# Nanobody substitutions against a Desulfovibrionaceae response regulator domain

The covered surface of the target, a response regulatory domain-containing protein from Desulfovibrionaceae, had two contrasting parts. One was a largely nonpolar patch where a helix met a strand and nearby loops. The other was a charged, mostly acidic stretch near the C-terminus. All structures and outcomes here, whether gains, losses or ties, were computed rather than measured.

Target: MRFLIIDDDETVHMYLTKLLSSYARCETVFSGAEAIEAFRKAVEDKDPFDTVFMDILMPEMDGHVATKGLRDLEVELGTNGPDEFKLVMITSLNDTKNVSQAFFKGYASCYIVKPFSKVRVLNELRENDIL

Starting nanobody (VHH): DVQLVESGGGVVQPGGSLRLSCVASGYTFGIYNMGWYRQAPGKEREKVAHINAGGATSYADSAKGRFTISRDESKNTVYLQMNSLRPEDTAAYYCRAKKPLDLDAYWGQGTLVTVSS

This is the structural model for those sequences.
Amino acid sequence: MRFLIIDDDETVHMYLTKLLSSYARCETVFSGAEAIEAFRKAVEDKDPFDTVFMDILMPEMDGHVATKGLRDLEVELGTNGPDEFKLVMITSLNDTKNVSQAFFKGYASCYIVKPFSKVRVLNELRENDIL
Amino acid sequence: DVQLVESGGGVVQPGGSLRLSCVASGYTFGIYNMGWYRQAPGKEREKVAHINAGGATSYADSAKGRFTISRDESKNTVYLQMNSLRPEDTAAYYCRAKKPLDLDAYWGQGTLVTVSS
Repeated sequence: MRFLIIDDDETVHMYLTKLLSSYARCETVFSGAEAIEAFRKAVEDKDPFDTVFMDILMPEMDGHVATKGLRDLEVELGTNGPDEFKLVMITSLNDTKNVSQAFFKGYASCYIVKPFSKVRVLNELRENDIL
Repeated sequence: DVQLVESGGGVVQPGGSLRLSCVASGYTFGIYNMGWYRQAPGKEREKVAHINAGGATSYADSAKGRFTISRDESKNTVYLQMNSLRPEDTAAYYCRAKKPLDLDAYWGQGTLVTVSS
């Protein structure tokens, strides 16, 4: 399994990579634009990401916009459908509008609110068939 | 708060089919992930099928190819179509609802499924 972690906060990268590295090869990027580039390269290299971890609050391109960009890229590259990436939102935003947008527009598998514990993250990922 | 009422359980021969229903009530908005779980006597409760708020589904290996989860938002109902039933499917079946942001889930009272000749 291969995970892409998208957050403008290096501390989140380090925490999630340490937590998840025993389950998957993790790659980290700081922006939606970097995520789109990394995703395309992974598909071209025939080593695609299975799961994307996405923060919403990021400079320039928020996580909902970045998610749409990745979903559009899946359609362009022909990887949508059964093999489409699983989306995990990990964010400080806890309102119903952002949750609804993640599930209905982004096709999220789960939504995890910061701050979080190791146990909370792993339980959510297992309940939603990521792990 | 949410109330979940399961129905559709019963006694069926091996190879038969049943359709379970779970009617949710007690609220009119919110986003819920829904699922079916089962518990056989002396065993732990296990997930059978899951349908998230966005409509994505997943199944336990024991259910794949035989069971189908679906939801009808207009009726606040989640279904489990169970085909090719086996004696090992004998259990109490429970509906589960959970908001993505909540720690705790809501559970129904269960409906009994017995598969025997």

Numbering runs sequentially along each chain and follows no antibody scheme. At the start, binder I31, N52, A53, P100 and L101 lay on the nonpolar patch around target V99 and F103. Binder K47, R96 and K98 formed salt bridges with the acidic group of target E124, E127 and D129. Each design was made from the best one so far, called the reference, and compared with it.

## Design 1: N33L, R96K and D102E

Together, N33L, R96K and D102E likely left complex formation unaffected. In CDR1, N33 had only grazed target F103 and N128, whereas leucine rested against E127. In CDR3, lysine preserved the salt bridge from position 96 to target E127, and E102 remained peripheral.

The pose shifted, and gains and losses apparently cancelled. Binder L101 added contacts with target V113 and E124, while binder K98 lost its salt bridge to E127 and K47 its hydrogen bond to that residue's backbone. The starting design remained the reference.

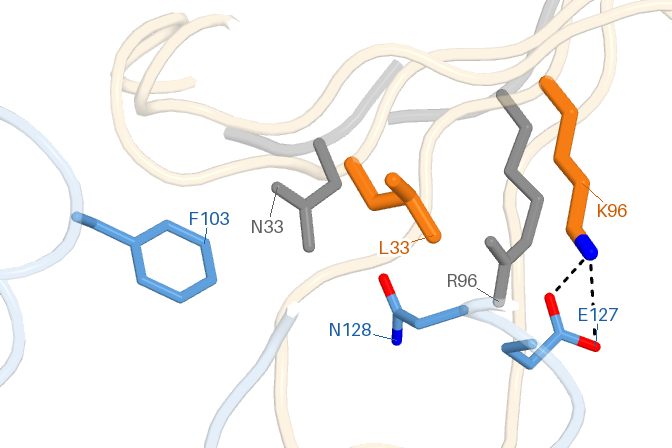
N33L and R96K near target F103, E127 and N128, with old side chains gray, new ones orange and target residues blue. In every panel, a dashed line is a polar contact in that particular model; the description keeps to bonds found in a majority of the models.

## Design 2: H50E

H50E, in CDR2, strongly disfavored predicted binding to the target. The histidine had just brushed target N128, and the glutamate variant could not be placed reliably. A negative charge so near target E127 and D129 was plausibly repelled. The substitution was dropped.

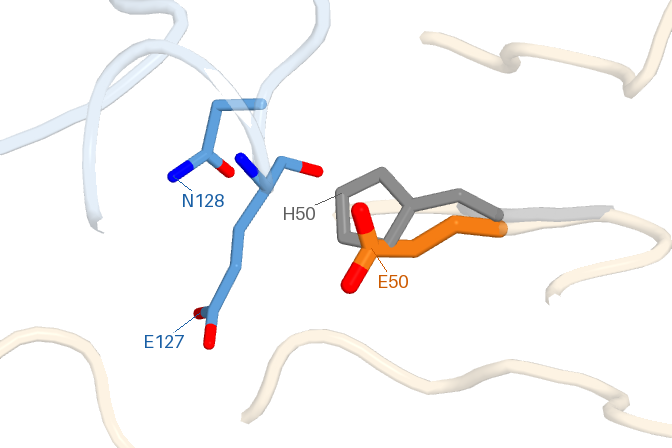
H50E laid onto the reference pose, beside target E127 and N128.

## Design 3: A53K and L101Y

With A53K and L101Y, predicted affinity worsened sharply, and no dependable pose emerged. In CDR2, A53 had rested on target F103, while L101 in CDR3 had lain against target N94, V99 and Y111. A long, charged lysine or a bulkier tyrosine could each have disturbed this nonpolar fit. Neither was kept.

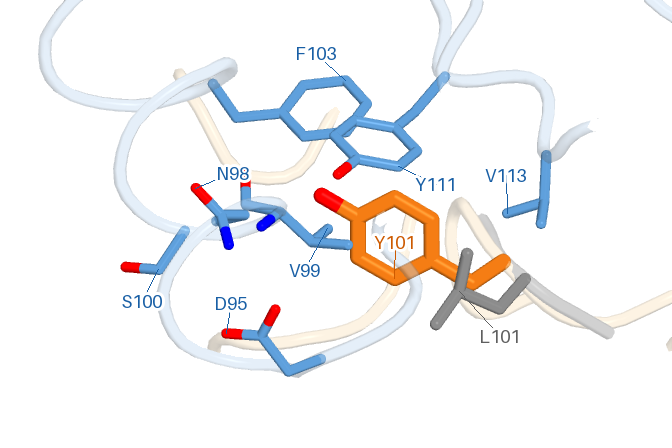
L101Y laid onto the reference pose, among target V99, F103, Y111 and V113.

## Design 4: S58N, K98E and L103K

Against the reference, S58N with K98E and L103K was predicted to be far weaker. S58 in CDR2 had hydrogen-bonded to target D129, K98 had bridged target E124 and E127, and L103 in CDR3 had leaned on target R120. The variant's position was uncertain, but two substitutions would have put like charges together: glutamate by the acids and lysine by the arginine. All three were discarded, their separate effects unknown.

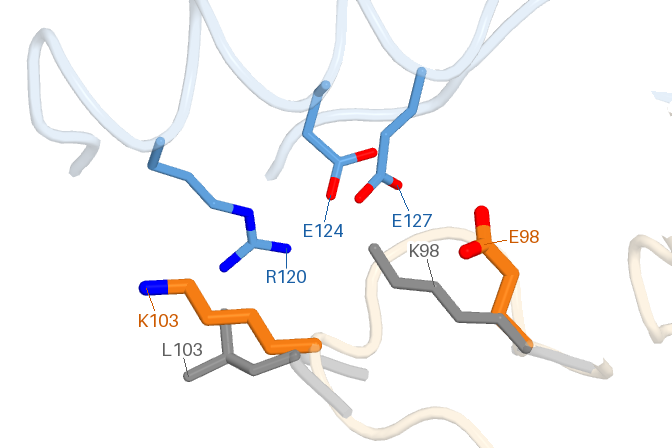
K98E and L103K laid onto the reference pose, with target R120, E124 and E127.

## Design 5: I31V and G54R

In the modelled complex, the I31V and G54R variant bound far less favorably than the reference and had no well-defined pose. I31 in CDR1 had covered target V99 and S100, and G54 in CDR2 had lightly touched target F103 and F104. Valine may have offered too little surface, or arginine too much bulk. The reference stood.

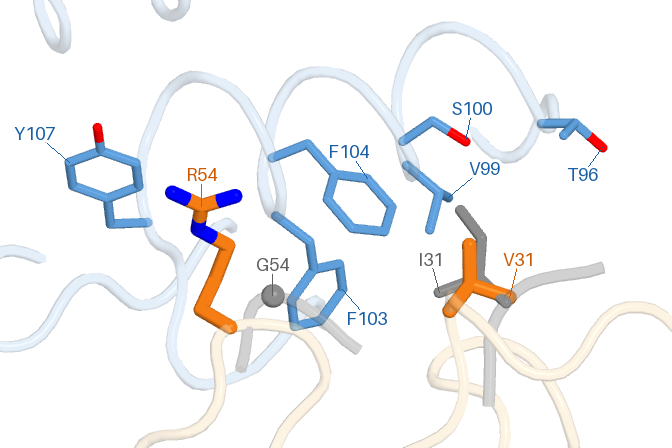
I31V and G54R near target V99, S100, F103 and F104.

## Design 6: G54W

My read on G54W was a large loss in predicted affinity. Tryptophan might have seemed a natural partner for target F103 and F104, which the glycine only skimmed, yet no convincing complex formed. There may have been no room for a large side chain, or the loop may have needed glycine's backbone freedom. Glycine stayed.

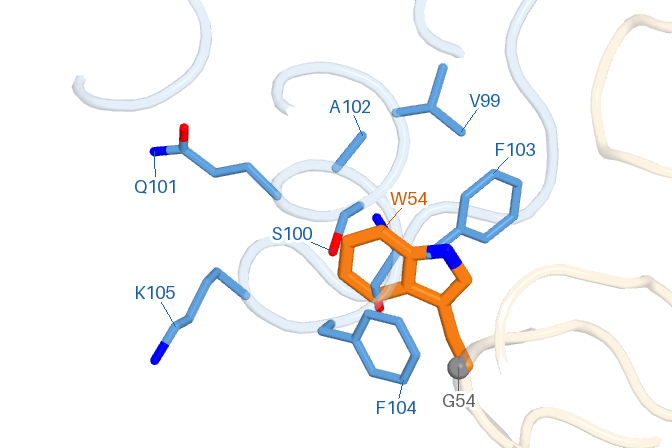
G54W laid onto the reference pose, beside target F103 and F104.

## Design 7: A53V, R96G and P100N

A53V, R96G and P100N together likely disfavored complex formation by a wide margin, leaving the pose unresolved. Glycine removed the side chain that had paired with target E127. Valine added bulk at target F103, and asparagine replaced a CDR3 proline seated on target V99 and F103. Any of these could have contributed, and none was retained.

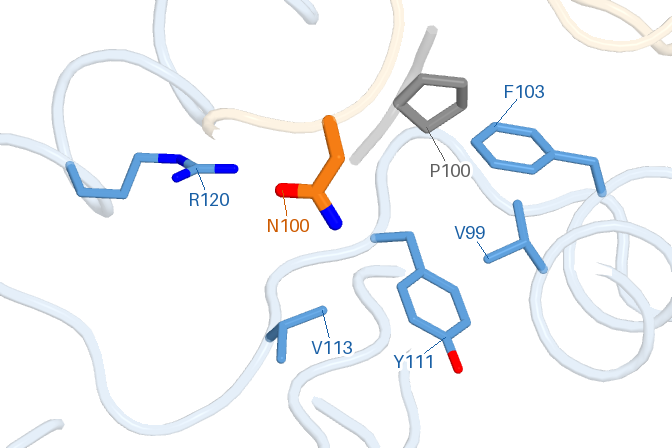
P100N laid onto the reference pose, near target V99, F103 and Y111.

## Design 8: N52S, A53G and S58G

N52S, A53G and S58G, all within CDR2, heavily disfavored predicted binding. N52 and A53 had both touched target F103, N52 had hydrogen-bonded to the backbone of target A108, and S58 had engaged target D129. The variant found no trustworthy placement, perhaps because shrinking all three removed contacts and loosened the loop. It was set aside.

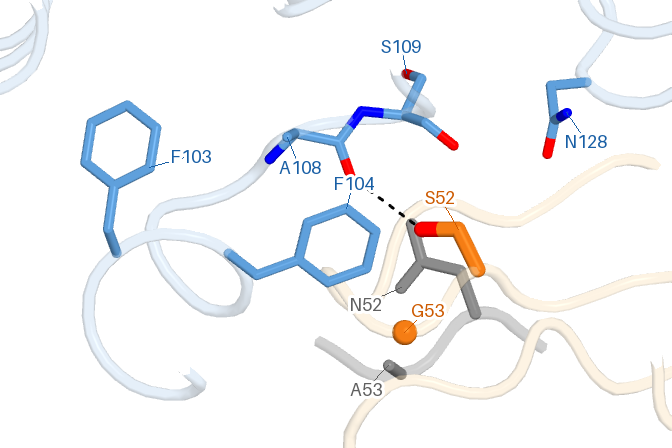
N52S and A53G with target F103, A108 and S109.

## Design 9: K98Q

With K98Q alone, predicted affinity worsened greatly, and the complex could not be modelled with confidence. Glutamine was polar and fairly long, but it could not reproduce lysine's salt bridges to target E124 and E127. That pairing probably helped anchor CDR3 in the starting design, which remained the reference.

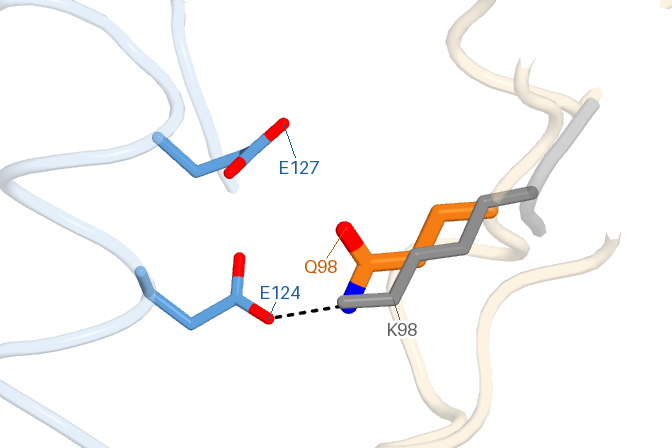
K98Q opposite target E124 and E127.

## Design 10: N33L, G54F and L101I

Compared with the reference, N33L with G54F and L101I was predicted to be much weaker, with no settled pose. N33L had been tolerated in Design 1, albeit with different partners. Suspicion therefore fell on another bulky residue at position 54, next to target F103 and F104, or on the altered branching at 101, against target V99 and Y111. None was carried forward.

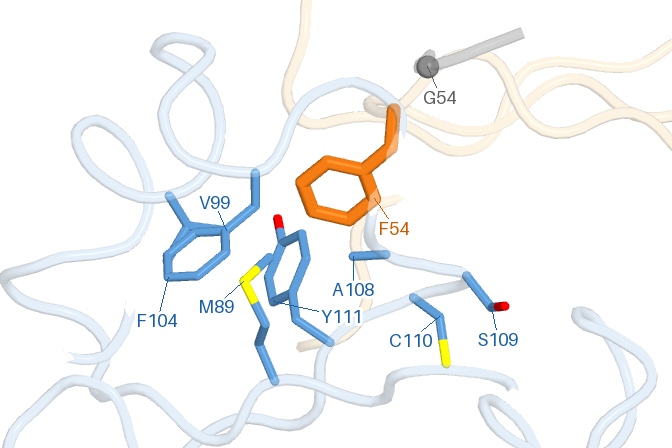
G54F with target V99, F104, A108 and Y111.

## Design 11: A56R

In the modelled complex, the A56R variant bound more favorably than the reference. This CDR2 alanine had made no consistent contact. Arginine reached the target's loops, forming a salt bridge with E84 and a hydrogen bond with S109. These apparently outweighed its proximity to the like-charged target R71. A56R was kept, and this design became the reference.

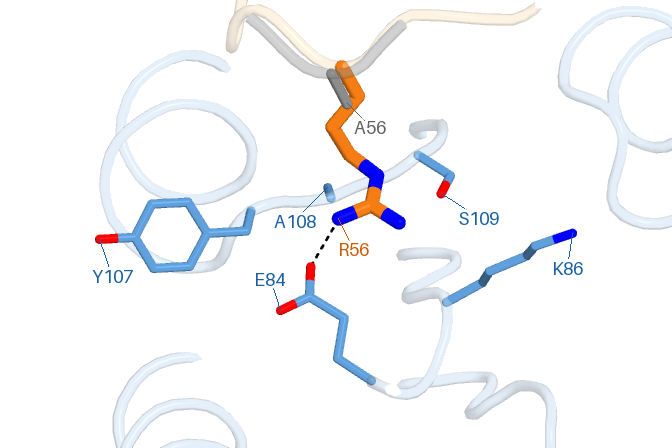
A56R with target E84, Y107 and S109.

## Design 12: K98R, D102E and L103D

My read on K98R, D102E and L103D was a probable gain in predicted affinity. R98 maintained the salt bridges to target E124 and E127, though it came close to target R120. D103 replaced leucine's simple contact with R120 by a salt bridge, while position 102 stayed marginal. Binder N52 gained a hydrogen bond to the backbone of target S109, and binder S58 lost its bond to target D129.

The new charge pair was an appealing explanation, but it was not tested alone. All three substitutions entered the reference.

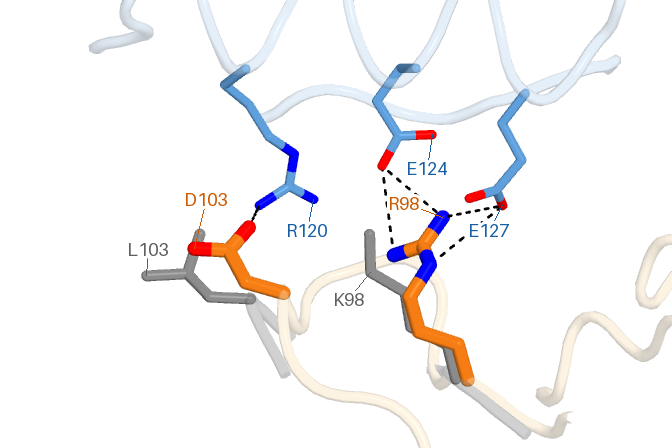
K98R and L103D with target R120, E124 and E127.

## Design 13: H50Y, N52D and L101H

H50Y, N52D and L101H likely disfavored complex formation severely, and no credible pose resulted. H50 had by then been resting on target E127, where tyrosine would have needed more room. Aspartate lacked the amide group with which N52 could donate hydrogen bonds to the backbone of target A108 and S109. Histidine brought polarity to target V99, Y111 and V113. The cause could not be singled out, and the reference was unchanged.

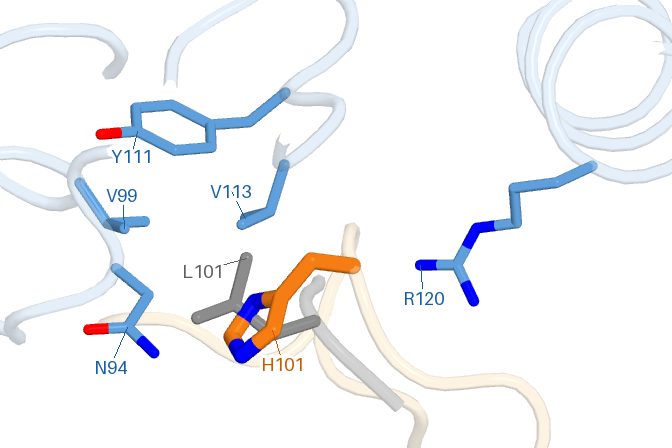
L101H among target N94, V99, Y111 and V113.

## Design 14: N52K and R98L

N52K and R98L, both within the binding region, disfavored predicted binding. K52 still touched target F103 but exchanged the backbone hydrogen bonds at A108 and S109 for a bond to N128. L98 gave up both salt bridges and scarcely reached target E127. New contacts elsewhere, including binder H50 with target D129, seemingly did not make up for these losses. Both substitutions were dropped.

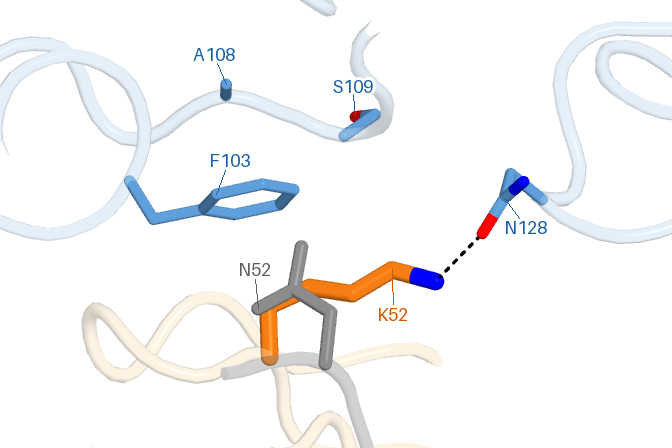
N52K with target F103, A108, S109 and N128.

## Design 15: R56S

With R56S, predicted affinity worsened substantially. Arginine had paired with target E84 and lain against Y107, whereas serine made only a glancing contact with A108. Relief from the nearby target R71 evidently did not compensate. Together with Design 11, this pointed to the value of a long, positive side chain here, and R56 stayed.

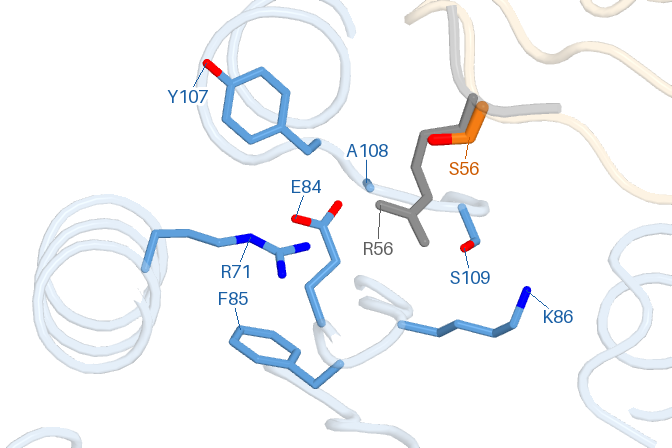
R56S with target R71, E84, Y107 and A108.

## Design 16: S58T and R98H

Against the reference, S58T with R98H was predicted to be stronger. Serine had merely touched target D129, while threonine contacted both N128 and D129 and hydrogen-bonded to the backbone of E127. H98 traded two salt bridges for a hydrogen bond to target E124 and ended the like-charge approach to R120. Framework Y37 gained a hydrogen bond to target E127, and binder L101 reached target D95.

Salt bridges from position 98 were thus dispensable in this setting, although the contacts did not explain why histidine was accommodated when glutamine had not been. Both substitutions joined the reference, sharing the credit.

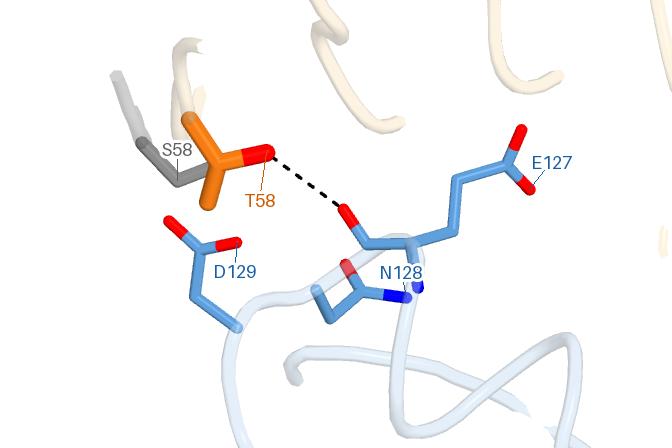
S58T with target E127, N128 and D129.

## Design 17: P100N

In the modelled complex, the P100N variant bound less favorably than the reference. Asparagine kept proline's contacts with target V99 and F103 and its backbone hydrogen bond to R120, so the contacts did not account for the decline. Proline may have stiffened CDR3 or better suited the nonpolar surface, and it was retained.

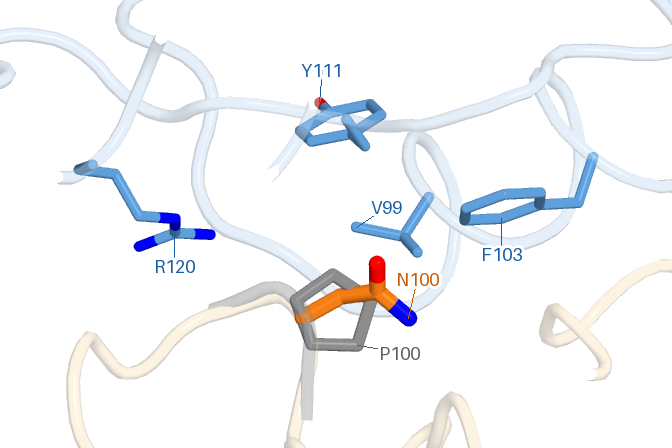
P100N with target V99, F103 and R120.

## Design 18: H50K, A53I and T58Y

My read on H50K, A53I and T58Y was a probable loss in predicted affinity. K50 swapped contact with target E127 for a hydrogen bond to N128, and I53 extended from target F103 to F104. Y58 lost threonine's bond to the E127 backbone and only brushed target S109 and D129. Binder N52 also lost its bond to target S109. The added nonpolar contact apparently did not offset these losses, and none of the substitutions was kept.

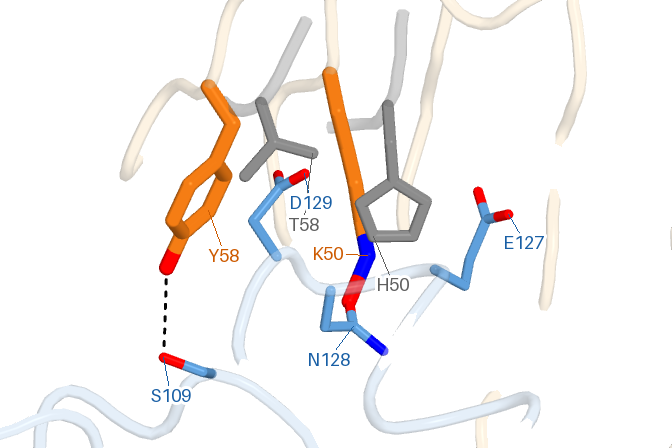
T58Y and H50K with target S109, E127, N128 and D129.

## The final design

Design 16 was the best overall, carrying A56R, S58T, K98H, D102E and L103D relative to the start. It was predicted to bind far better than the starting nanobody, although confidence in its interface was only moderate.

Final sequence: DVQLVESGGGVVQPGGSLRLSCVASGYTFGIYNMGWYRQAPGKEREKVAHINAGGRTTYADSAKGRFTISRDESKNTVYLQMNSLRPEDTAAYYCRAHKPLEDDAYWGQGTLVTVSS

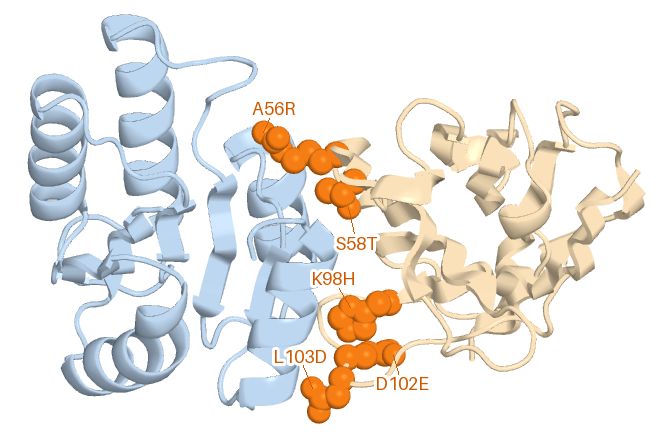
The whole final complex, with the target pale blue, the binder pale orange and side chains that differ from the start as orange spheres.

## What this target wants from a binder

On the patch around target V99 and F103, the predictions favored the original close fit of binder I31, A53, P100 and L101, with N52 bonding to the backbone of target A108 and S109. Proline at 100 was supported by a single substitution, while evidence for the others came from combined changes. Every design with a large side chain in place of G54 fared far worse.

Around that patch, the predictions favored complementary charges and hydrogen bonds. The clearest case was arginine at binder position 56, reaching target E84. Binder Y37, K47, H50, T58 and R96 surrounded target E127 and D129. Position 98 faced target E124 and accepted lysine, arginine or histidine, while aspartate at 103 paired with target R120. T58, H98 and D103 were each introduced only alongside other substitutions.

The predictions argued against acidic residues facing the target's acidic stretch, as with H50E, and against glutamine at 98, a short side chain at 56 or bulk at 54.